# A minibinder against a Bacteroides DUF5053 protein

The target, a DUF5053 domain-containing protein: MDKQTENKIRGLVDQFHLLRTKEGAIKFDNIWKELTASIPLEERSEAGRILREEMKSRRERIRRTDIDVRNQIGDLGDVISLSYIAQHYFQKDRSWLAQRINGNIVNGKPSAFTDDELELFKFALNDIKNKLSETILNIK

The 66-residue starting binder: DEKERLILKIIFKDLFFDLKEAIASLWEQGEANSEEYKKLKSFLRELYEEYDEEFEDEDEDEDEEQ

Predicted starting complex, target first:
Amino acid sequence: MDKQTENKIRGLVDQFHLLRTKEGAIKFDNIWKELTASIPLEERSEAGRILREEMKSRRERIRRTDIDVRNQIGDLGDVISLSYIAQHYFQKDRSWLAQRINGNIVNGKPSAFTDDELELFKFALNDIKNKLSETILNIK
Amino acid sequence: DEKERLILKIIFKDLFFDLKEAIASLWEQGEANSEEYKKLKSFLRELYEEYDEEFEDEDEDEDEEQ
Repeated sequence: MDKQTENKIRGLVDQFHLLRTKEGAIKFDNIWKELTASIPLEERSEAGRILREEMKSRRERIRRTDIDVRNQIGDLGDVISLSYIAQHYFQKDRSWLAQRINGNIVNGKPSAFTDDELELFKFALNDIKNKLSETILNIK
Repeated sequence: DEKERLILKIIFKDLFFDLKEAIASLWEQGEANSEEYKKLKSFLRELYEEYDEEFEDEDEDEDEEQ
């Protein structure tokens, strides 16, 4: 498969947004059909692999590997329940959350929060802060 | 509520990726004109229409010409 065709396959990832409108969906179908017609059936498996690889790569680029969450929270995990945050905010287990906090390598890649996940993590910390404040006020 | 909004935003972004992955898998298998392929594209389009406001900010954040 030549490099120009490979680049067109990777560029399909940018085209999914066209499905937002009826007019865009027609354009999306034409782009997809033209590219499909240019790829021999015996090369379709390689084309699919390239497309899915590109999708995964772009999804991983949104992860905040540039920040050190473990360093920022210090020993907070000894003070508050990370298991509670994982379960009640993320619907995940403690290990899932710890991987993102610590930046653990999973399948050769560092774990990290996305911006959306980090926003939820900060929201959870703020909720715990408010819960502590209420508890202090209510203890006789 | 804000907690629910943040949770749903994460869940729907994961769902969007899973649907795109399924579409790509069917294309890889030579099923680009199958009924399953058409249904997945229709469902993805419906999700885009339903959650358009959630993705408007994301589109602005991804403007590479800035």

The site is mostly helical. The binder's first helix runs from target Leu120 and Phe123, past acidic Asp116 and basic Arg59 and Arg52, to a hydrophobic patch around Trp32. Its second helix lies against target Phe16 and Leu19. All structures and binding effects here are computed; none is measured. Every mutation is in the binder.

## Trial 1

Phe17Met with Ala24Arg is predicted to reduce binding sharply. Binder Phe17 lies against target Met55, Lys56 and Arg59, and binder Ala24 against target Leu51 and Arg52. The variant has no reliable placement, but a long cation would plausibly crowd that spot and repel Arg52.

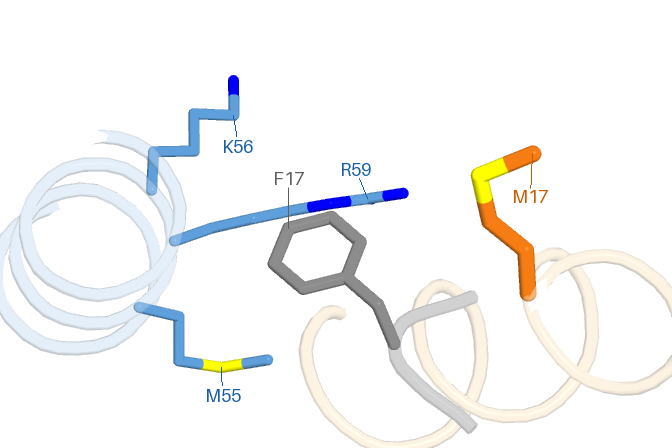
Phe17Met overlaid on the earlier pose near target Met55, Lys56 and Arg59, with the old side chain gray, the new orange and target residues blue. The close-ups each come from a single predicted structure, whose polar contacts are dashed; the description keeps to bonds found in a majority of the models.

## Trial 2

With Ile10Asp, Lys20Trp and Glu28Ala, the starting design is expected to remain much the better binder. No convincing complex emerges. Binder Ile10 touches target Asp116, Glu117 and Leu120, an unwelcoming setting for another acid. The binder also gives up Glu28's salt bridge to target Arg52 and adds bulk beside target Phe16, so blame is hard to assign.

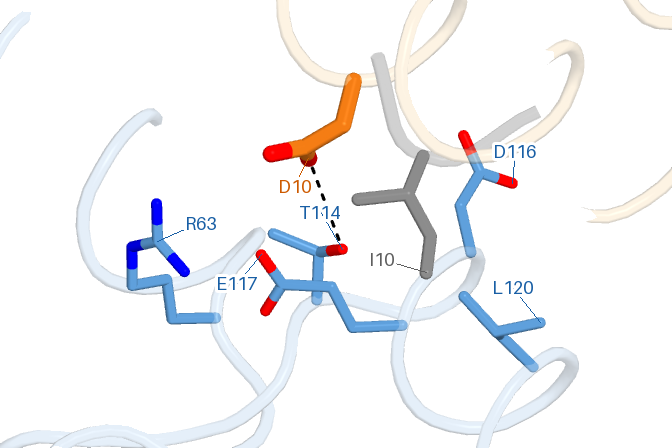
Ile10Asp with target Asp116, Glu117 and Leu120.

## Trial 3

The Glu28Lys, Gly30Gln variant looks far weaker in prediction, and its position is uncertain. Lysine probably turns the attraction to target Arg52 into repulsion. Binder Gly30 only grazes target Arg44, though its loop may need glycine's flexibility.

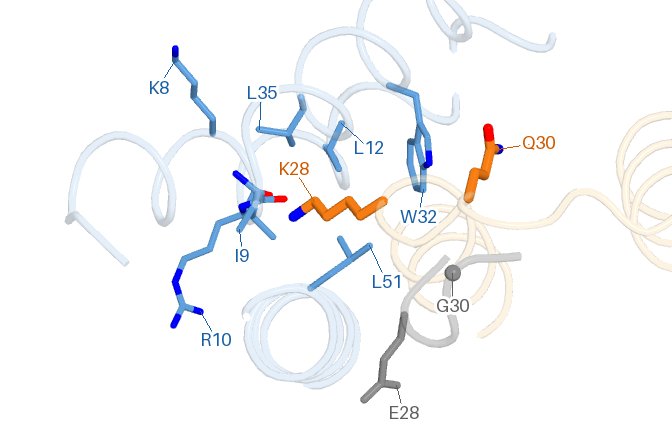
Glu28Lys and Gly30Gln overlaid on the earlier pose, with target Ile9, Trp32, Leu35 and Leu51.

## Trial 4

Ala24Gln with Tyr48Thr falls far below the starting design in predicted binding, without settling into a trustworthy pose. Binder Tyr48 covers target Phe16, His17, Leu19 and Arg20, a surface threonine is presumably too short to span. Glutamine may also crowd target Leu51 and Arg52.

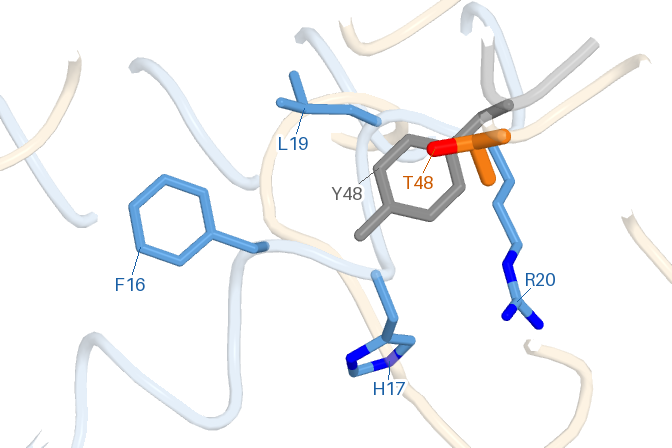
Tyr48Thr overlaid on the earlier pose, with target Phe16, His17, Leu19 and Arg20.

## Trial 5

Asp14Tyr, Trp27Phe and Glu28Trp leave predicted binding about the same, and are not kept. In a shifted pose, binder Tyr14 trades a salt bridge to target Arg59 for packing there and a hydrogen bond to target Asp115. Binder Phe27 loses tryptophan's hydrogen bond to target Thr36, while the new Trp28 takes over its contacts with target Ala47 and Leu51. Gains and losses seem to cancel.

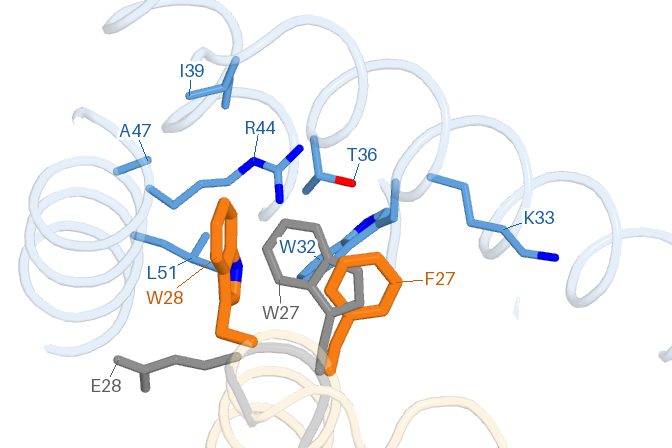
Trp27Phe and Glu28Trp, with the old binder overlaid on the new pose, near target Trp32, Thr36, Ala47 and Leu51.

## Trial 6

If Ile10His and Ile23Gly go in, predicted binding drops steeply. The binder finds no dependable pose. Histidine puts a polar ring against target Leu120, while glycine removes binder Ile23's packing on target Phe16 and Trp32 and may loosen the helix.

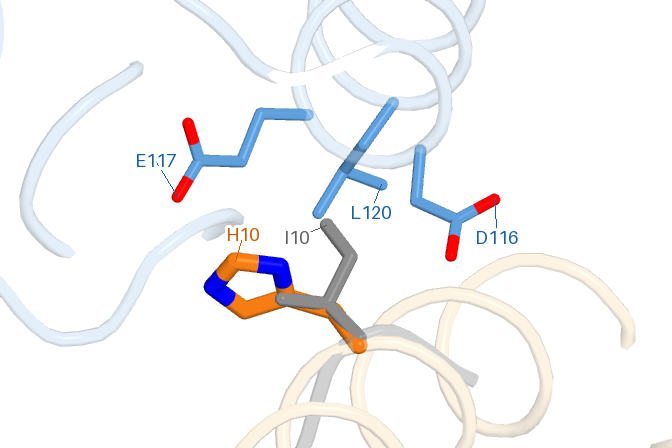
Ile10His with target Asp116, Glu117 and Leu120.

## Trial 7

The Glu2Val, Lys3Leu, Ile10Ala variant looks like a weaker binder in the model. The pose moves, and all three positions lose steady contact, including binder Lys3's hydrogen bond to the backbone of target His88. Binder Leu6 and Ile7 also leave target Phe123 and Leu120, suggesting that this end of the helix lifts away.

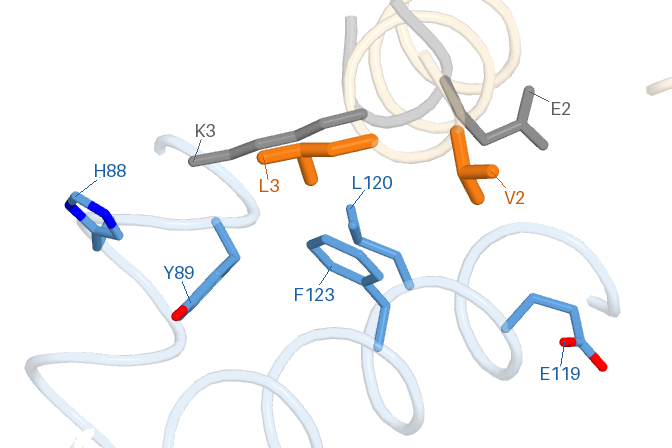
Lys3Leu and Glu2Val with target His88, Tyr89, Glu119 and Phe123.

## Trial 8

Ile7Pro with Asp14Asn is predicted to underperform the starting design. Contact with target Leu120 disappears at position 7, where proline probably distorts the helix. Neutral Asn14 loses the salt bridge to target Arg59, although binder Asp18 picks it up as the pose shifts.

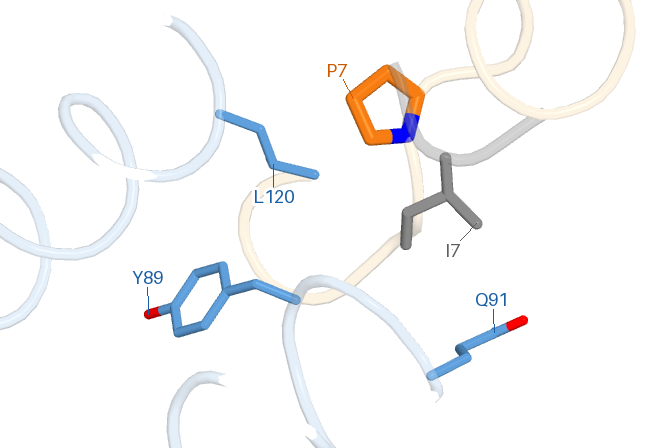
Ile7Pro with target Tyr89, Gln91 and Leu120.

## Trial 9

Glu28Leu with Glu65Phe is predicted to enhance binding, making this the best design so far. Binder Leu28 exchanges the salt bridge to target Arg52 for packing on Gly48, Leu51 and Arg52. The pose adjusts, bringing binder Phe17 onto target Ile62 and binder Asp18 to target Arg59. Position 65 makes no steady contact either way, but neither mutation is tested alone.

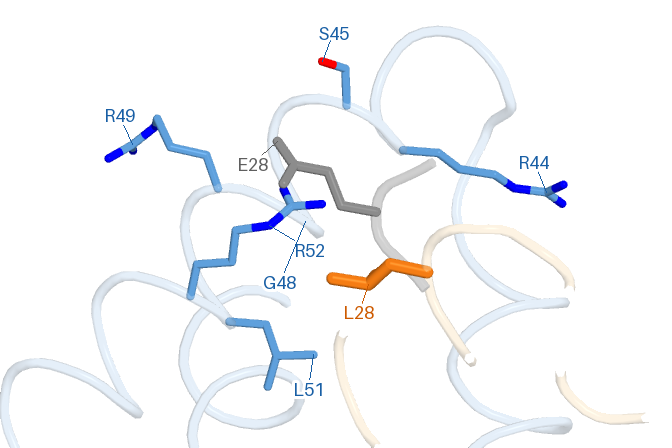
Glu28Leu with target Gly48, Leu51 and Arg52.

## Trial 10

With Arg5Gln, Leu6Ile and Glu58Pro, the trial 9 design is expected to bind far better than its variant. The binder shifts, losing Arg5's salt bridge to target Glu119 and Leu6's packing on target Glu119, Leu120 and Phe123. Isoleucine's branch near the backbone may fit poorly here. Pro58, in a binder loop, just brushes target Arg61.

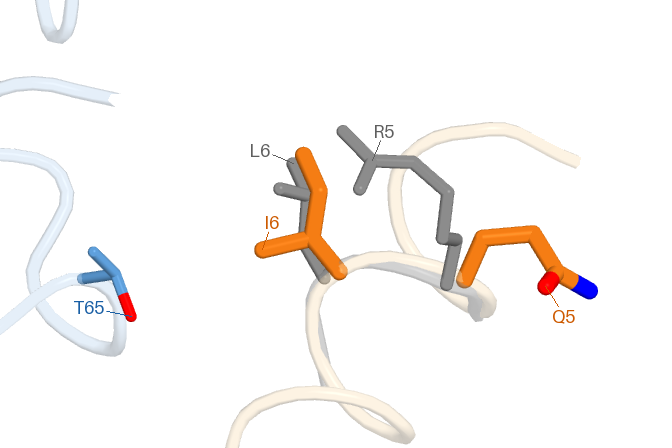
Leu6Ile and Arg5Gln, with the old binder overlaid on the new pose, and target Thr65.

## Trial 11

The Phe17Leu, Arg45Gln, Glu58Asp variant looks weaker in prediction than the best design so far. Binder Leu17 keeps target Arg59 but no longer reaches Ile62. Binder Gln45 only skims target residues 19 to 22, where arginine packs more closely, and Asp58 hardly meets the target. Shorter side chains seem to cost useful surface.

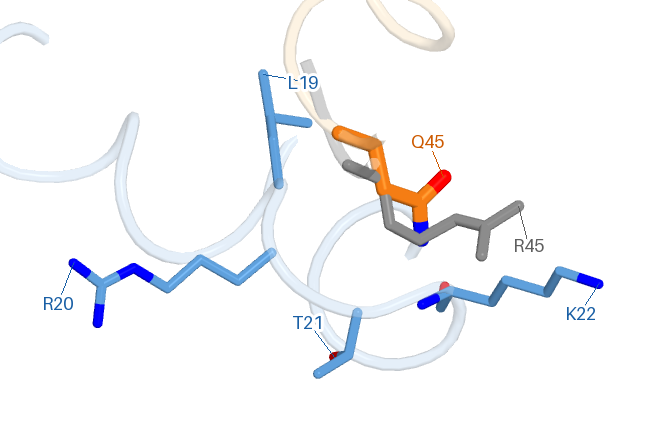
Arg45Gln with target Leu19, Arg20, Thr21 and Lys22.

## Trial 12

Ala24Asp, Leu44Tyr and Glu58Val fall far short in predicted binding, with no credible pose. Binder Ala24 now sits against target Trp32 and Met55, where burying an acid should be costly. Tyrosine may overfill binder Leu44's place on target Leu19. Binder Glu58 has no steady contact to lose.

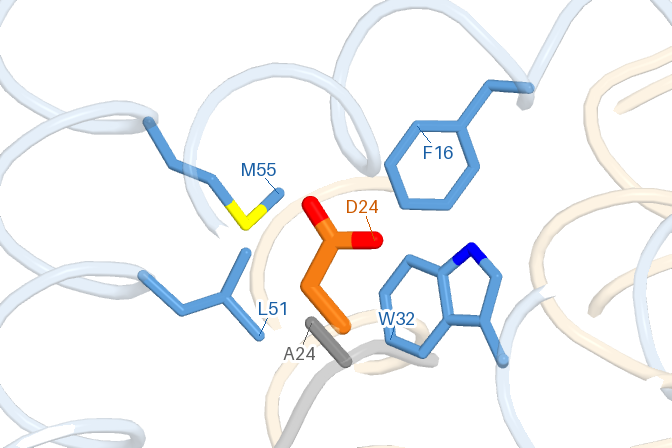
Ala24Asp overlaid on the earlier pose, with target Phe16, Trp32, Leu51 and Met55.

## Trial 13

Asp1Ser with Ile7Arg makes little predicted difference, so the trial 9 design stays. Binder Arg7 retains contact with target Leu120, adds Phe90 and hydrogen-bonds to Gln91. Losing binder Arg5's salt bridge to target Glu119 may offset that. Position 1 remains clear of the interface.

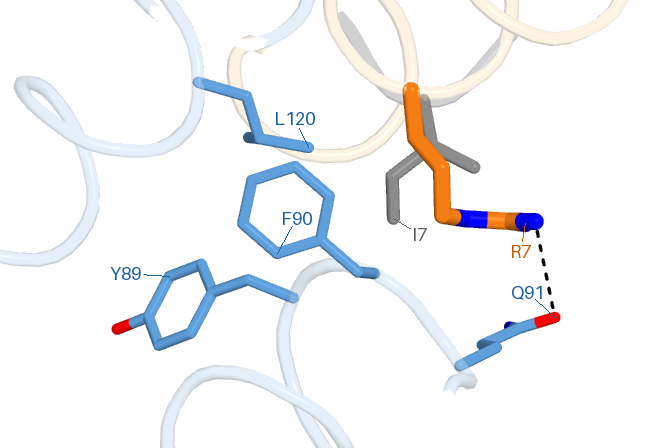
Ile7Arg with target Tyr89, Phe90, Gln91 and Leu120.

## Trial 14

With Ile23Phe, Leu28Glu and Glu60Asp, the variant is expected to outperform the best design so far, and replaces it. Binder Phe23 keeps target Phe16 and Phe28 and also reaches Trp32, plausibly filling this aromatic patch better. Binder Glu28 restores the salt bridge to target Arg52, and the shifted pose brings binder Phe17 onto target Met55 and Arg58. Asp60 makes no steady contact. The gain belongs to the set, but shows that leucine at 28 is dispensable.

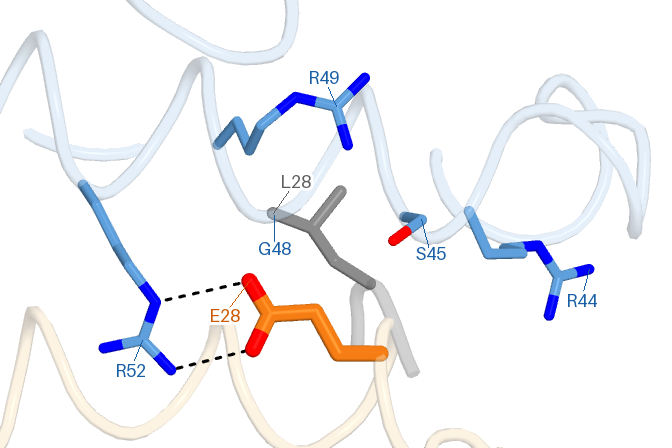
Leu28Glu, with the old binder overlaid on the new pose, near target Gly48, Arg49 and Arg52.

## Trial 15

The Lys3Ala, Ile7Arg, Arg45Met variant looks neither better nor worse in the model, and is set aside. Binder Ala3 still touches target Tyr89 and Phe123, and binder Met45 still touches target Leu19, but their hydrogen bonds to the target backbone are gone. Binder Arg7 makes one to target Tyr89's backbone, perhaps compensating, while binder Arg5 again lets go of target Glu119.

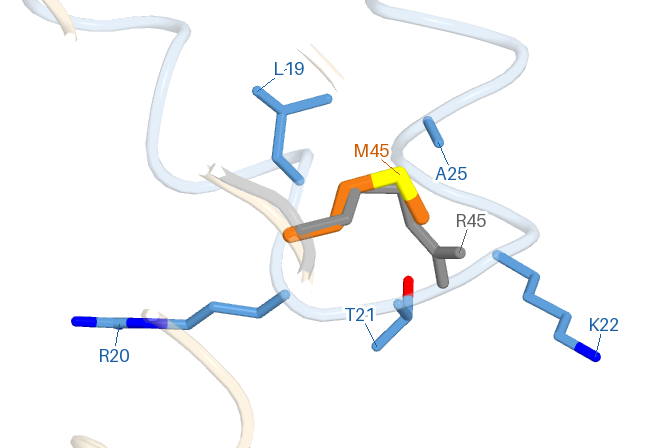
Arg45Met with target Leu19, Lys22 and Ala25.

## Trial 16

Phe17Arg, Trp27Lys and Arg45Trp stand far below the trial 14 design in predicted binding, and the complex cannot be placed with confidence. Lysine puts a charge where binder Trp27 nestles among target Ile9, Trp32, Leu35, Ile39 and Leu51. Binder Arg17 would face target Arg58 and Arg59, and Trp45 adds bulk by target Leu19. Any of these could contribute.

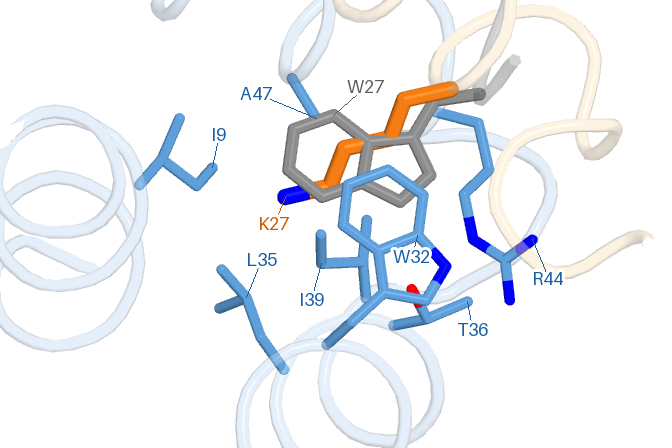
Trp27Lys overlaid on the earlier pose, with target Ile9, Trp32, Leu35, Thr36 and Ile39.

## The final design

The overall best comes from trial 14: DEKERLILKIIFKDLFFDLKEAFASLWEQGEANSEEYKKLKSFLRELYEEYDEEFEDEDDDEDEFQ

It carries Ile23Phe, Glu60Asp and Glu65Phe, with Glu28 restored. Its modelled interface is confident, and it is predicted to bind far better than the start. Contacts do not explain what Asp60 or Phe65 might contribute.

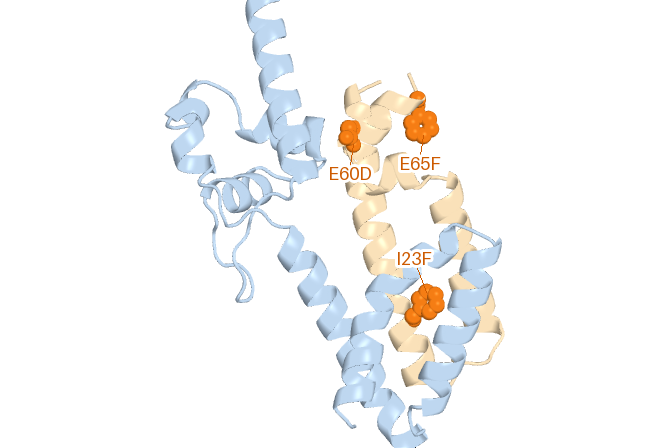
The final complex, with the target pale blue, the binder pale orange and side chains that differ from the start as orange spheres.

## What this target wants

Mutations always came in groups, so these preferences are inferences. The predictions favor an aromatic core on the binder: Phe23 and Trp27 around target Trp32, Phe17 against target Met55 and Ile62, and Tyr48 beside Leu44 over target Phe16 and Leu19. They favor a small Ala24, with Leu6 and Ile10 holding the first helix on target Leu120.

Around that core, the favored design pairs opposite charges: binder Asp18, Glu21 and Glu28 with target Arg52 and Arg59, and binder Arg5, Lys9 and Lys13 with target Asp116 and Glu119. Position 28 also accepts hydrophobic side chains, and positions 3, 7 and 45 allow some latitude.

The predictions argue against positive charge facing the target's arginines, charge in the hydrophobic patch, larger polar residues at 24, shrinking the core side chains, and proline or glycine within the first helix.